# Reading a nanobody interface with a TfoX-like protein

The target is a TfoX-like protein from Pseudonocardiaceae: MTDTDVLDGLVTQLGSFGVRTSRLFGEPALKDVEGKTFACLHGGALACRLGQGTQAHTEAMAMGDTHLFDPSGKGRPMPDWVSLPEAHSARWAEFASAAMSVPH

The starting nanobody, numbered sequentially along its chain, is: QLQLVESGGGLVQAGGSMRLSCAASGTFSRYPMGWHRQAPGKQRELVAKIYLDYTKYDDSVKGRFTISRDNTKNTVYLQMNSLKVEDTAVYYCAARDPRSGTFTYWGQGTQVTVSS

Structure prediction before any mutation:
């Protein structure tokens, strides 16, 4: 299954509400209808913009083997984004859905 | 917990217009929302949905119905024009829970009756 297939499946699971595949830092990503990126496949994990301080962010950070998204790998994580490894892929649609509802 | 209350239903003659409102108890600016309807003896069906600037309509209402929202009033609207007798139904406002891919918050419904 390719990264494109994974993201297309997520678009379907999210109800298609104008969500489109795109690129973020050269990696496959999802953007909302306003063109704002809210999820990204990076290193086999789904990073979701859950928003620091939200219940979804807190829960995702507590789920073992998750971390703040650090796309460069150089210790500069993005505080609003949580990277969810493939072991949590059953919950990817849930957290991608939560990311769609987070204010910018 | 988001609470939804529909209003604006009633009796209208075929060819007429009506506007439904759905007031939300909290901020819904980024919630996917929808209007559904249920005619007697039929299953509930999606009529229109909205998320940010995205809208989509069932083919049976396309060109006649318009979904919109006012985030300052936490309200979603359904403008219904060129009403037909077959539009007679209870209309429900619904919102998708941010954590799921399905509509989970529902109003109690408002009756729309279109007479010939």
């Amino acid at each position: 299954m390719t990264d494109t297939d994974v993201l297309d499946g997520l678009v379907t699971q999210l109800g298609s509400f104008g969500v489109r595949t795109s690129r973020l830092f050269g990696e496959p990503a999802l953007k909302d209808v306003e063109g704002k990126t809210f999820a990204c496949l990076h290193g086999g994990a789904l990073a979701c913009r859950l928003g620091q301080g939200t219940q979804a962010h807190t829960e995702a950070m507590a789920m073992g083997d998750t971390h703040l998204f650090d796309p460069s790998g150089k210790g500069r994580p993005m505080p609003d984004w949580v990277s969810l490894p493939e072991a949590h892929s059953a919950r990817w649609a849930e957290f991608a859905s939560a990311a769609m509802s987070v204010p910018h | 917990q988001l609470q939804l209350v529909e209003s604006g239903g009633g009796l209208v003659q075929a060819g007429g217009s009506m506007r439904l409102s759905c007031a939300a108890s909290g901020t819904f600016s980024r919630y996917p929302m929808g209007w559904h309807r249920q005619a007697p003896g039929k299953q509930r069906e999606l009529v229109a949905k909205i998320y940010l600037d995205y809208t989509k309509y069932d083919d049976s209402v396309k060109g006649r119905f318009t979904i919109s929202r006012d985030n300052t009033k936490n309200t979603v609207y359904l403008q219904m024009n060129s009403l037909k007798v077959e539009d007679t139904a209870v209309y429900y406002c619904a919102a998708r829970d941010p954590r799921s891919g399905t509509f989970t918050y529902w109003g109690q419904g408002t009756q729309v009756t279109v007479s010939s």

All structures and binding effects here come from a computer model, and none has been measured.

## CDR1 and CDR3

Binder Y31, in CDR1, only grazes target S101. Is Y31R worth making?

Result: Probably, yes. A gain in binding is predicted, and this design becomes the current lead. The arginine also just grazes target S101, and a few contacts elsewhere disappear, so the contacts do not explain the gain.

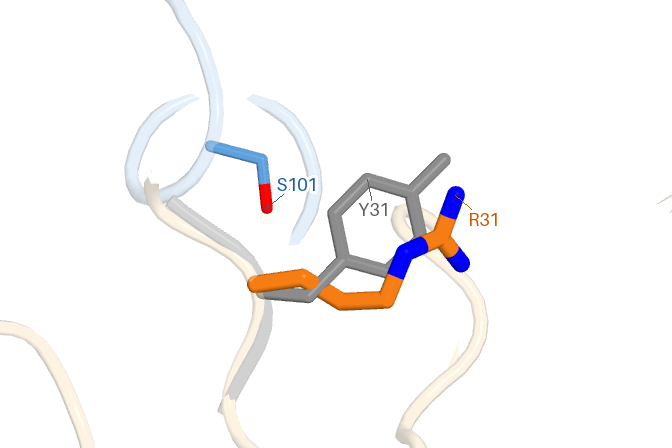
Y31R beside target S101, with the old side chain gray, the new one orange and the target blue. Here and below, any dashes link polar atoms that lie close in one sampled model; the description keeps to bonds found in a majority of the models.

Binder F28 has no steady contact, and G101 brushes target Q13 and S97. Binder R96 hydrogen-bonds to target S97 and the L14 backbone, and rests against M100. Does F28I+R96W+G101V make a weaker binder?

Result: Not weaker; it is predicted to be much stronger, and all three mutations join the current lead. W96 lies against target L14, G15 and F17 and keeps the S97 bond, while V101 meets target L14, A93, E94 and S97. Better burial of this partly hydrophobic patch probably helps, though no single mutation can take the credit.

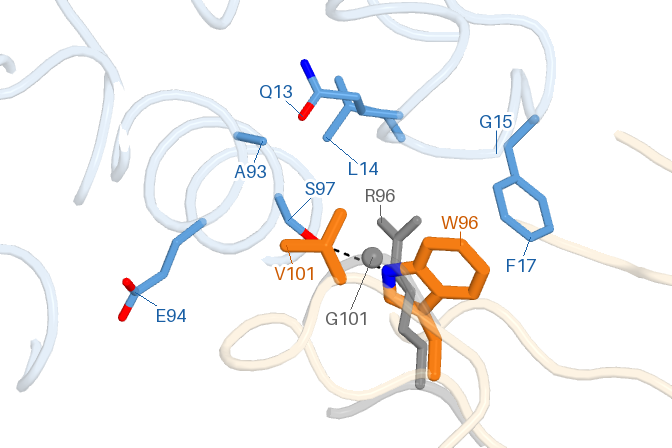
R96W and G101V among target L14, G15, F17, A93, E94 and S97.

Binder R30 forms salt bridges with target D32 and E34 and lies along target S101 to P103. Does R30A make the binder stick better?

Result: No, predicted binding is worse. Alanine touches only target S101, and losing the charge pairs and the long side chain's packing is the likely cost.

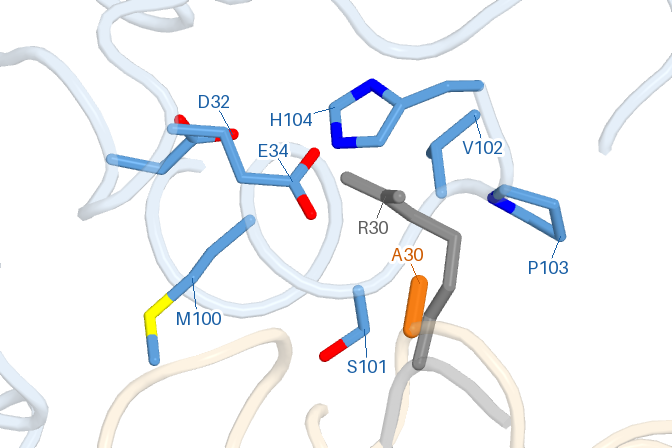
R30A near target D32, E34 and S101 to P103.

Binder W96 covers target L14, G15 and F17, binder R99 pairs with target E59 and E94, and binder F103 touches target F17. Is W96H+R99H+F103H worth it?

Result: Probably not; binding is predicted to fall sharply. H96 keeps only target S97, H99 trades its salt bridges for contact with target Q55, and H103 has no steady partner. Histidine is smaller and mostly neutral, so both packing and charge pairing plausibly suffer.

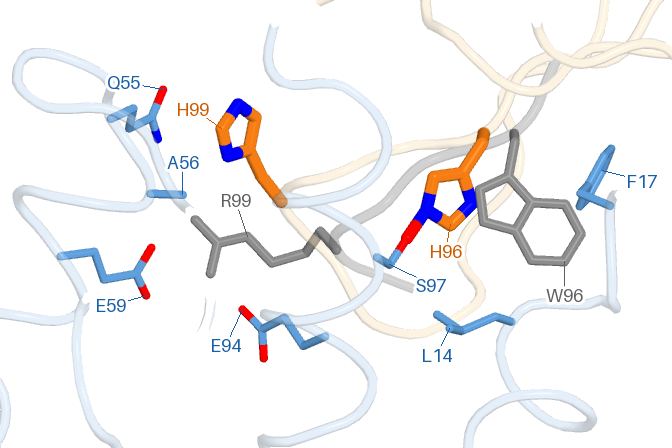
W96H and R99H with target L14, F17, Q55, E59, E94 and S97.

Binder V101 sits against target L14, A93, E94 and S97. Does V101T weaken binding?

Result: Yes, the model predicts a weaker binder. Threonine touches only target Q13 and A93. It resembles valine in shape but swaps a methyl for a hydroxyl, which probably suits the surface around target L14 less well.

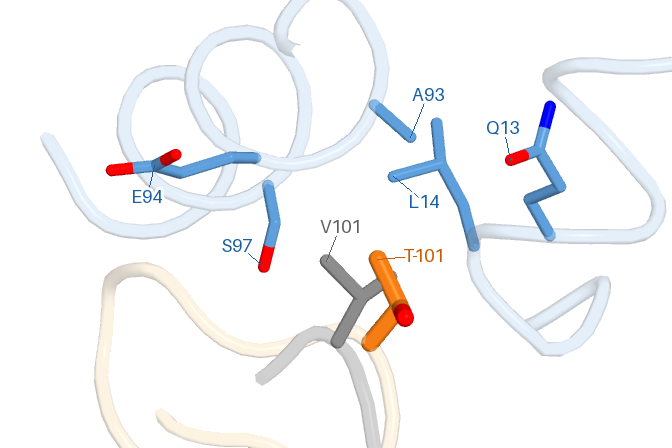
V101T among target Q13, L14, A93, E94 and S97.

In the current lead, binder R30 still bridges target D32 and E34. Does R30S improve the grip?

Result: No, binding is expected to worsen. Like alanine, serine reaches only target S101, suggesting that a small polar group cannot replace arginine's length and charge.

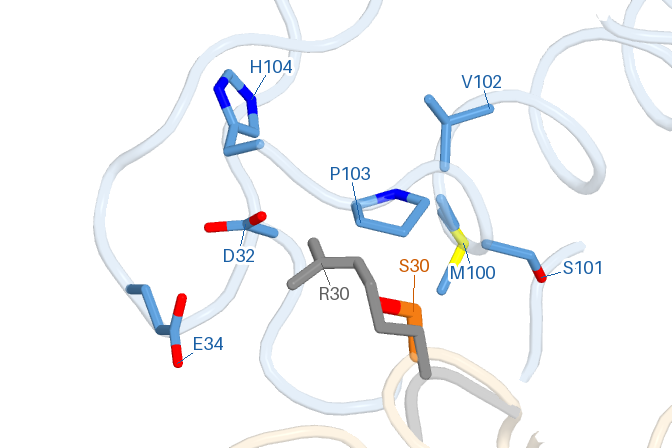
R30S near target D32, E34 and S101 to P103.

## CDR2 and CDR3 around target F17

Binder K49 and Y51 both touch target F17 and hydrogen-bond to the target backbone, at G15 and M100 respectively. Binder P98 rests on target S97 and A98. Is K49H+Y51M+P98N worth trying?

Result: Probably not; predicted binding drops steeply. The model cannot place this binder reliably, so its contacts are unknown and the loss cannot be pinned on one mutation.

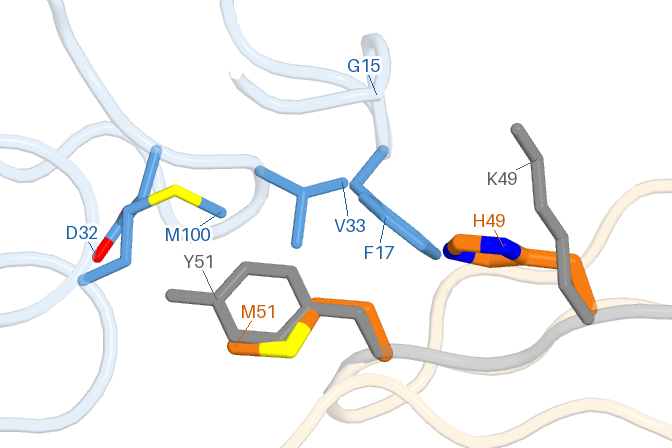
Y51M and K49H, laid onto the earlier design's pose, near target G15, F17, D32, V33 and M100.

Binder L52 leans on target V33 and E34. Would L52D make this a weaker binder?

Result: Yes, far weaker in the prediction. Aspartate still touches target V33 but brings a negative charge close to target E34, making repulsion the likely cause. Binder R30 also loses its packing against target V102 and P103.

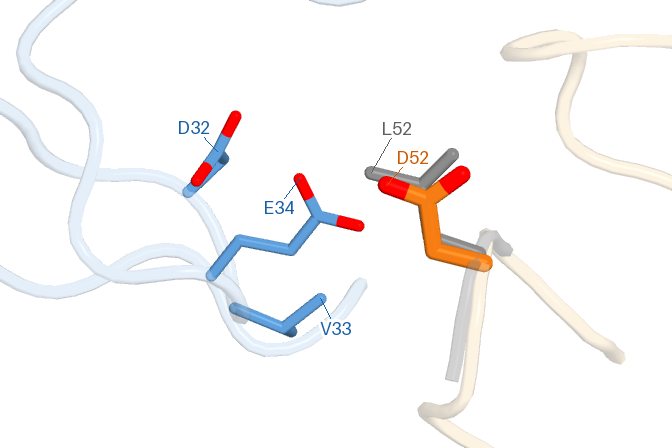
L52D beside target D32, V33 and E34.

Binder Y54 spans target F17, G18 and V33. Does Y54M help the binder stick?

Result: No, modelled binding gets worse. Methionine keeps target F17 and V33 but loses G18. A flexible chain probably covers this loop surface less fully than a flat ring does.

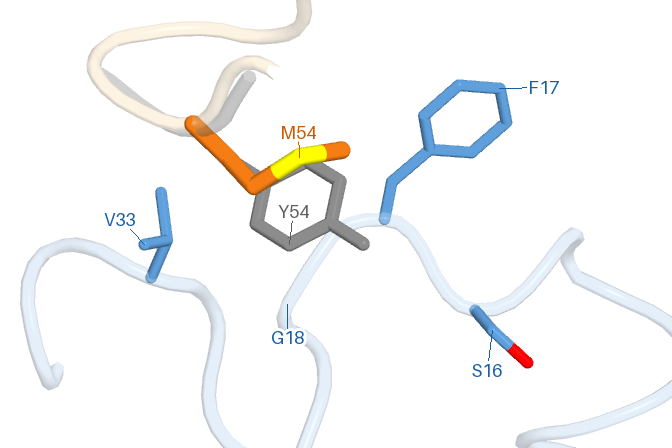
Y54M with target S16, F17, G18 and V33.

Binder D53 only skims target V33, while binder Y54 and W96 both press on target F17 and its neighbours. Is there a case for D53Q+Y54I+W96R?

Result: Probably not; a large loss of binding is predicted. No dependable bound arrangement emerges, so blaming the removal of two aromatic rings is only a reasonable guess.

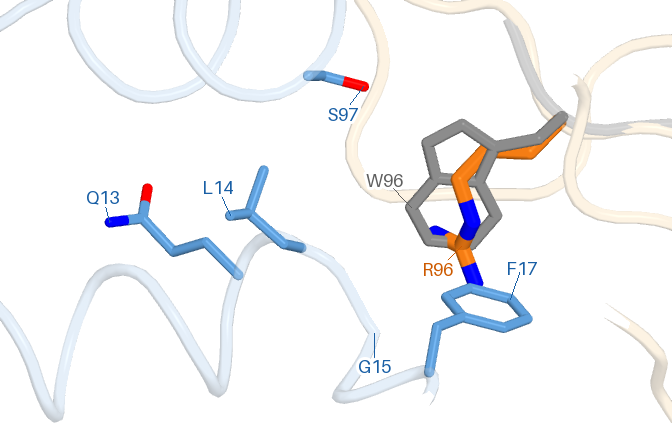
W96R, laid onto the earlier design's pose, near target Q13, L14, G15, F17 and S97.

Binder Y54 covers target F17, G18 and V33, binder R99 bridges target E59 and E94, and binder V101 nestles by target L14 and A93. Does Y54L+R99Y+V101M loosen the interaction?

Result: Yes, the computed binding is much weaker. L54 retains only target F17, and Y99 touches target A56 but forms no salt bridges. M101 still reaches target L14, although binder W96 no longer does. Any of these changes could contribute.

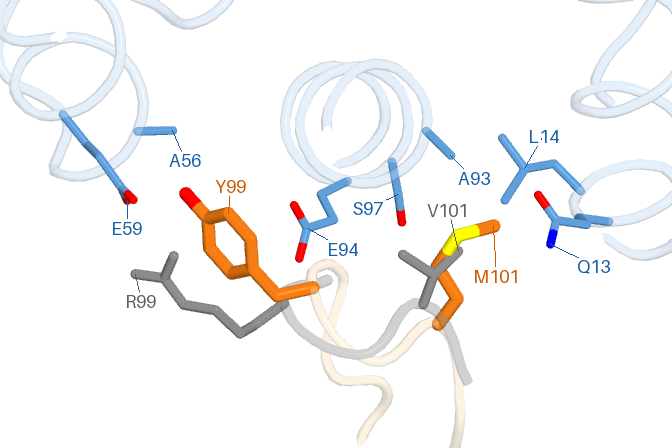
V101M and R99Y with target L14, A56, E59, A93, E94 and S97.

The ring of binder Y54 remains on target F17, G18 and V33 in the current lead. Does Y54V make the binder hold on better?

Result: No, predicted binding is far worse. Valine loses target G18, as methionine does, and binder Y51 also loses target V33. The larger penalty suggests that a short, branched side chain is an even poorer substitute for the ring.

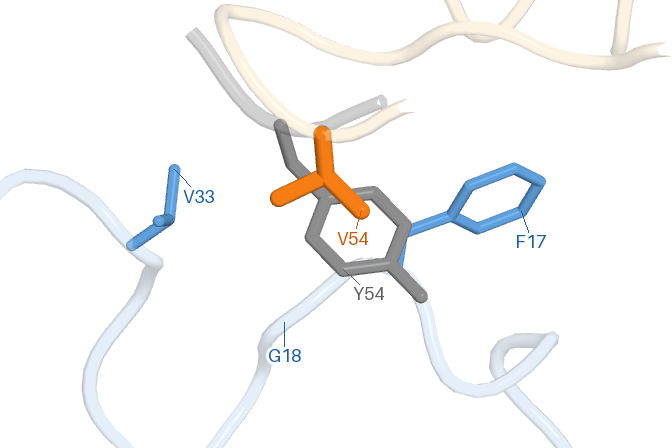
Y54V beside target F17, G18 and V33.

## The base of CDR3

Binder T104 makes no steady contact with the target. Is T104G worth making?

Result: Probably, yes. Binding is predicted to improve, and T104G joins the current lead. Glycine has no steady partner either, so direct contacts offer no explanation. Its backbone freedom may help CDR3 settle, but that is speculation.

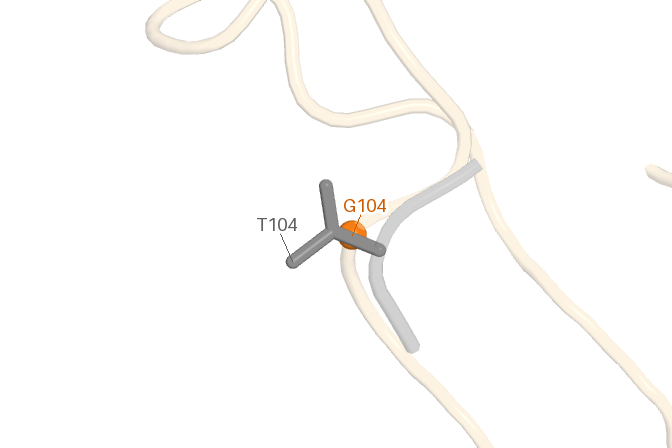
T104G, with no target residue close enough to be drawn.

## Packing near target V33 and L14

Binder L52 still rests against target V33 and E34. Does L52V make a weaker binder?

Result: Not weaker, just about equivalent in the prediction, and the current lead keeps leucine. Valine holds both contacts. Taken with the aspartate design, this suggests that being nonpolar matters more here than exact size.

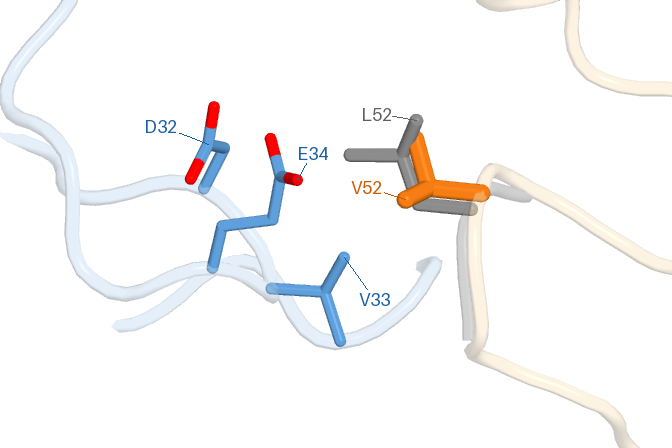
L52V beside target D32, V33 and E34.

Binder Y51 touches target F17, D32, V33 and M100, and hydrogen-bonds to the M100 backbone. Does Y51W make the binder stick better?

Result: No, binding is predicted to decline. Tryptophan gains target V19 but gives up V33 and the backbone bond. The larger ring apparently cannot make up for tyrosine's fit and hydroxyl group.

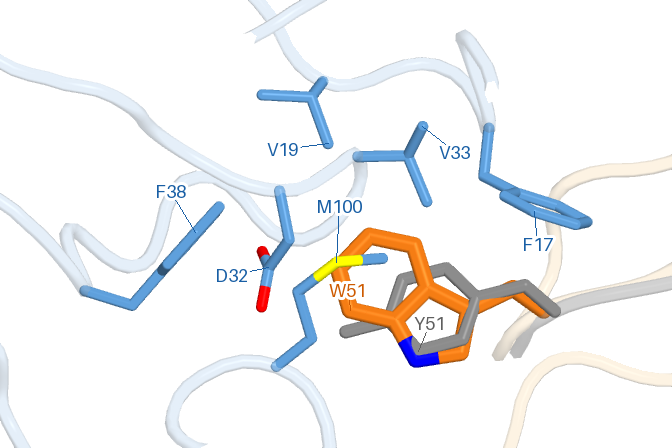
Y51W among target F17, V19, D32, V33, F38 and M100.

In the current lead, binder V101 contacts target Q13, L14, A93 and E94. Is V101I worth it?

Result: Probably not; binding is expected to fall. Despite its extra carbon, isoleucine keeps only target A93 and E94. Threonine also loses target L14, so this spot seems sensitive to shape as well as polarity.

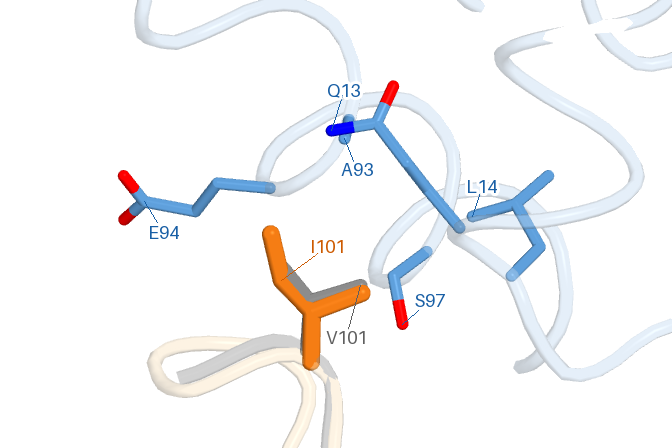
V101I among target Q13, L14, A93, E94 and S97.

## The whole interface

The best design of the series carries F28I+Y31R+R96W+G101V+T104G. It is predicted to bind far better than the start, and its interface is modelled with confidence.

Its sequence is: QLQLVESGGGLVQAGGSMRLSCAASGTISRRPMGWHRQAPGKQRELVAKIYLDYTKYDDSVKGRFTISRDNTKNTVYLQMNSLKVEDTAVYYCAAWDPRSVTFGYWGQGTQVTVSS

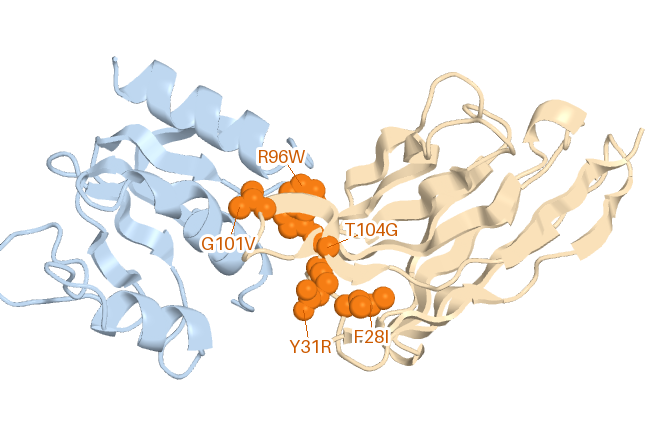
The final complex, with the target pale blue, the binder pale orange and the side chains that differ from the start as orange spheres.

The predictions favor a binder that surrounds target F17 with aromatic side chains. Single mutations support tyrosine at binder positions 51 and 54. Binder W96 and F103 also touch this patch, as does K49, but their evidence comes only from combined mutations. Nearby, valine is favored at binder 101, against target L14 and A93, while either leucine or valine suits binder 52.

Around that core, the favored designs meet the target's acids with arginine. Binder R30 pairs with target D32 and E34, and binder R99, never tested alone, pairs with target E59 and E94. Binder R31 and G104 also improve predicted binding, for reasons the contacts leave open.

The predictions argue against shortening binder R30, placing a negative charge at 52, removing the ring at 54, enlarging 51 to tryptophan, or making 101 more polar or bulkier.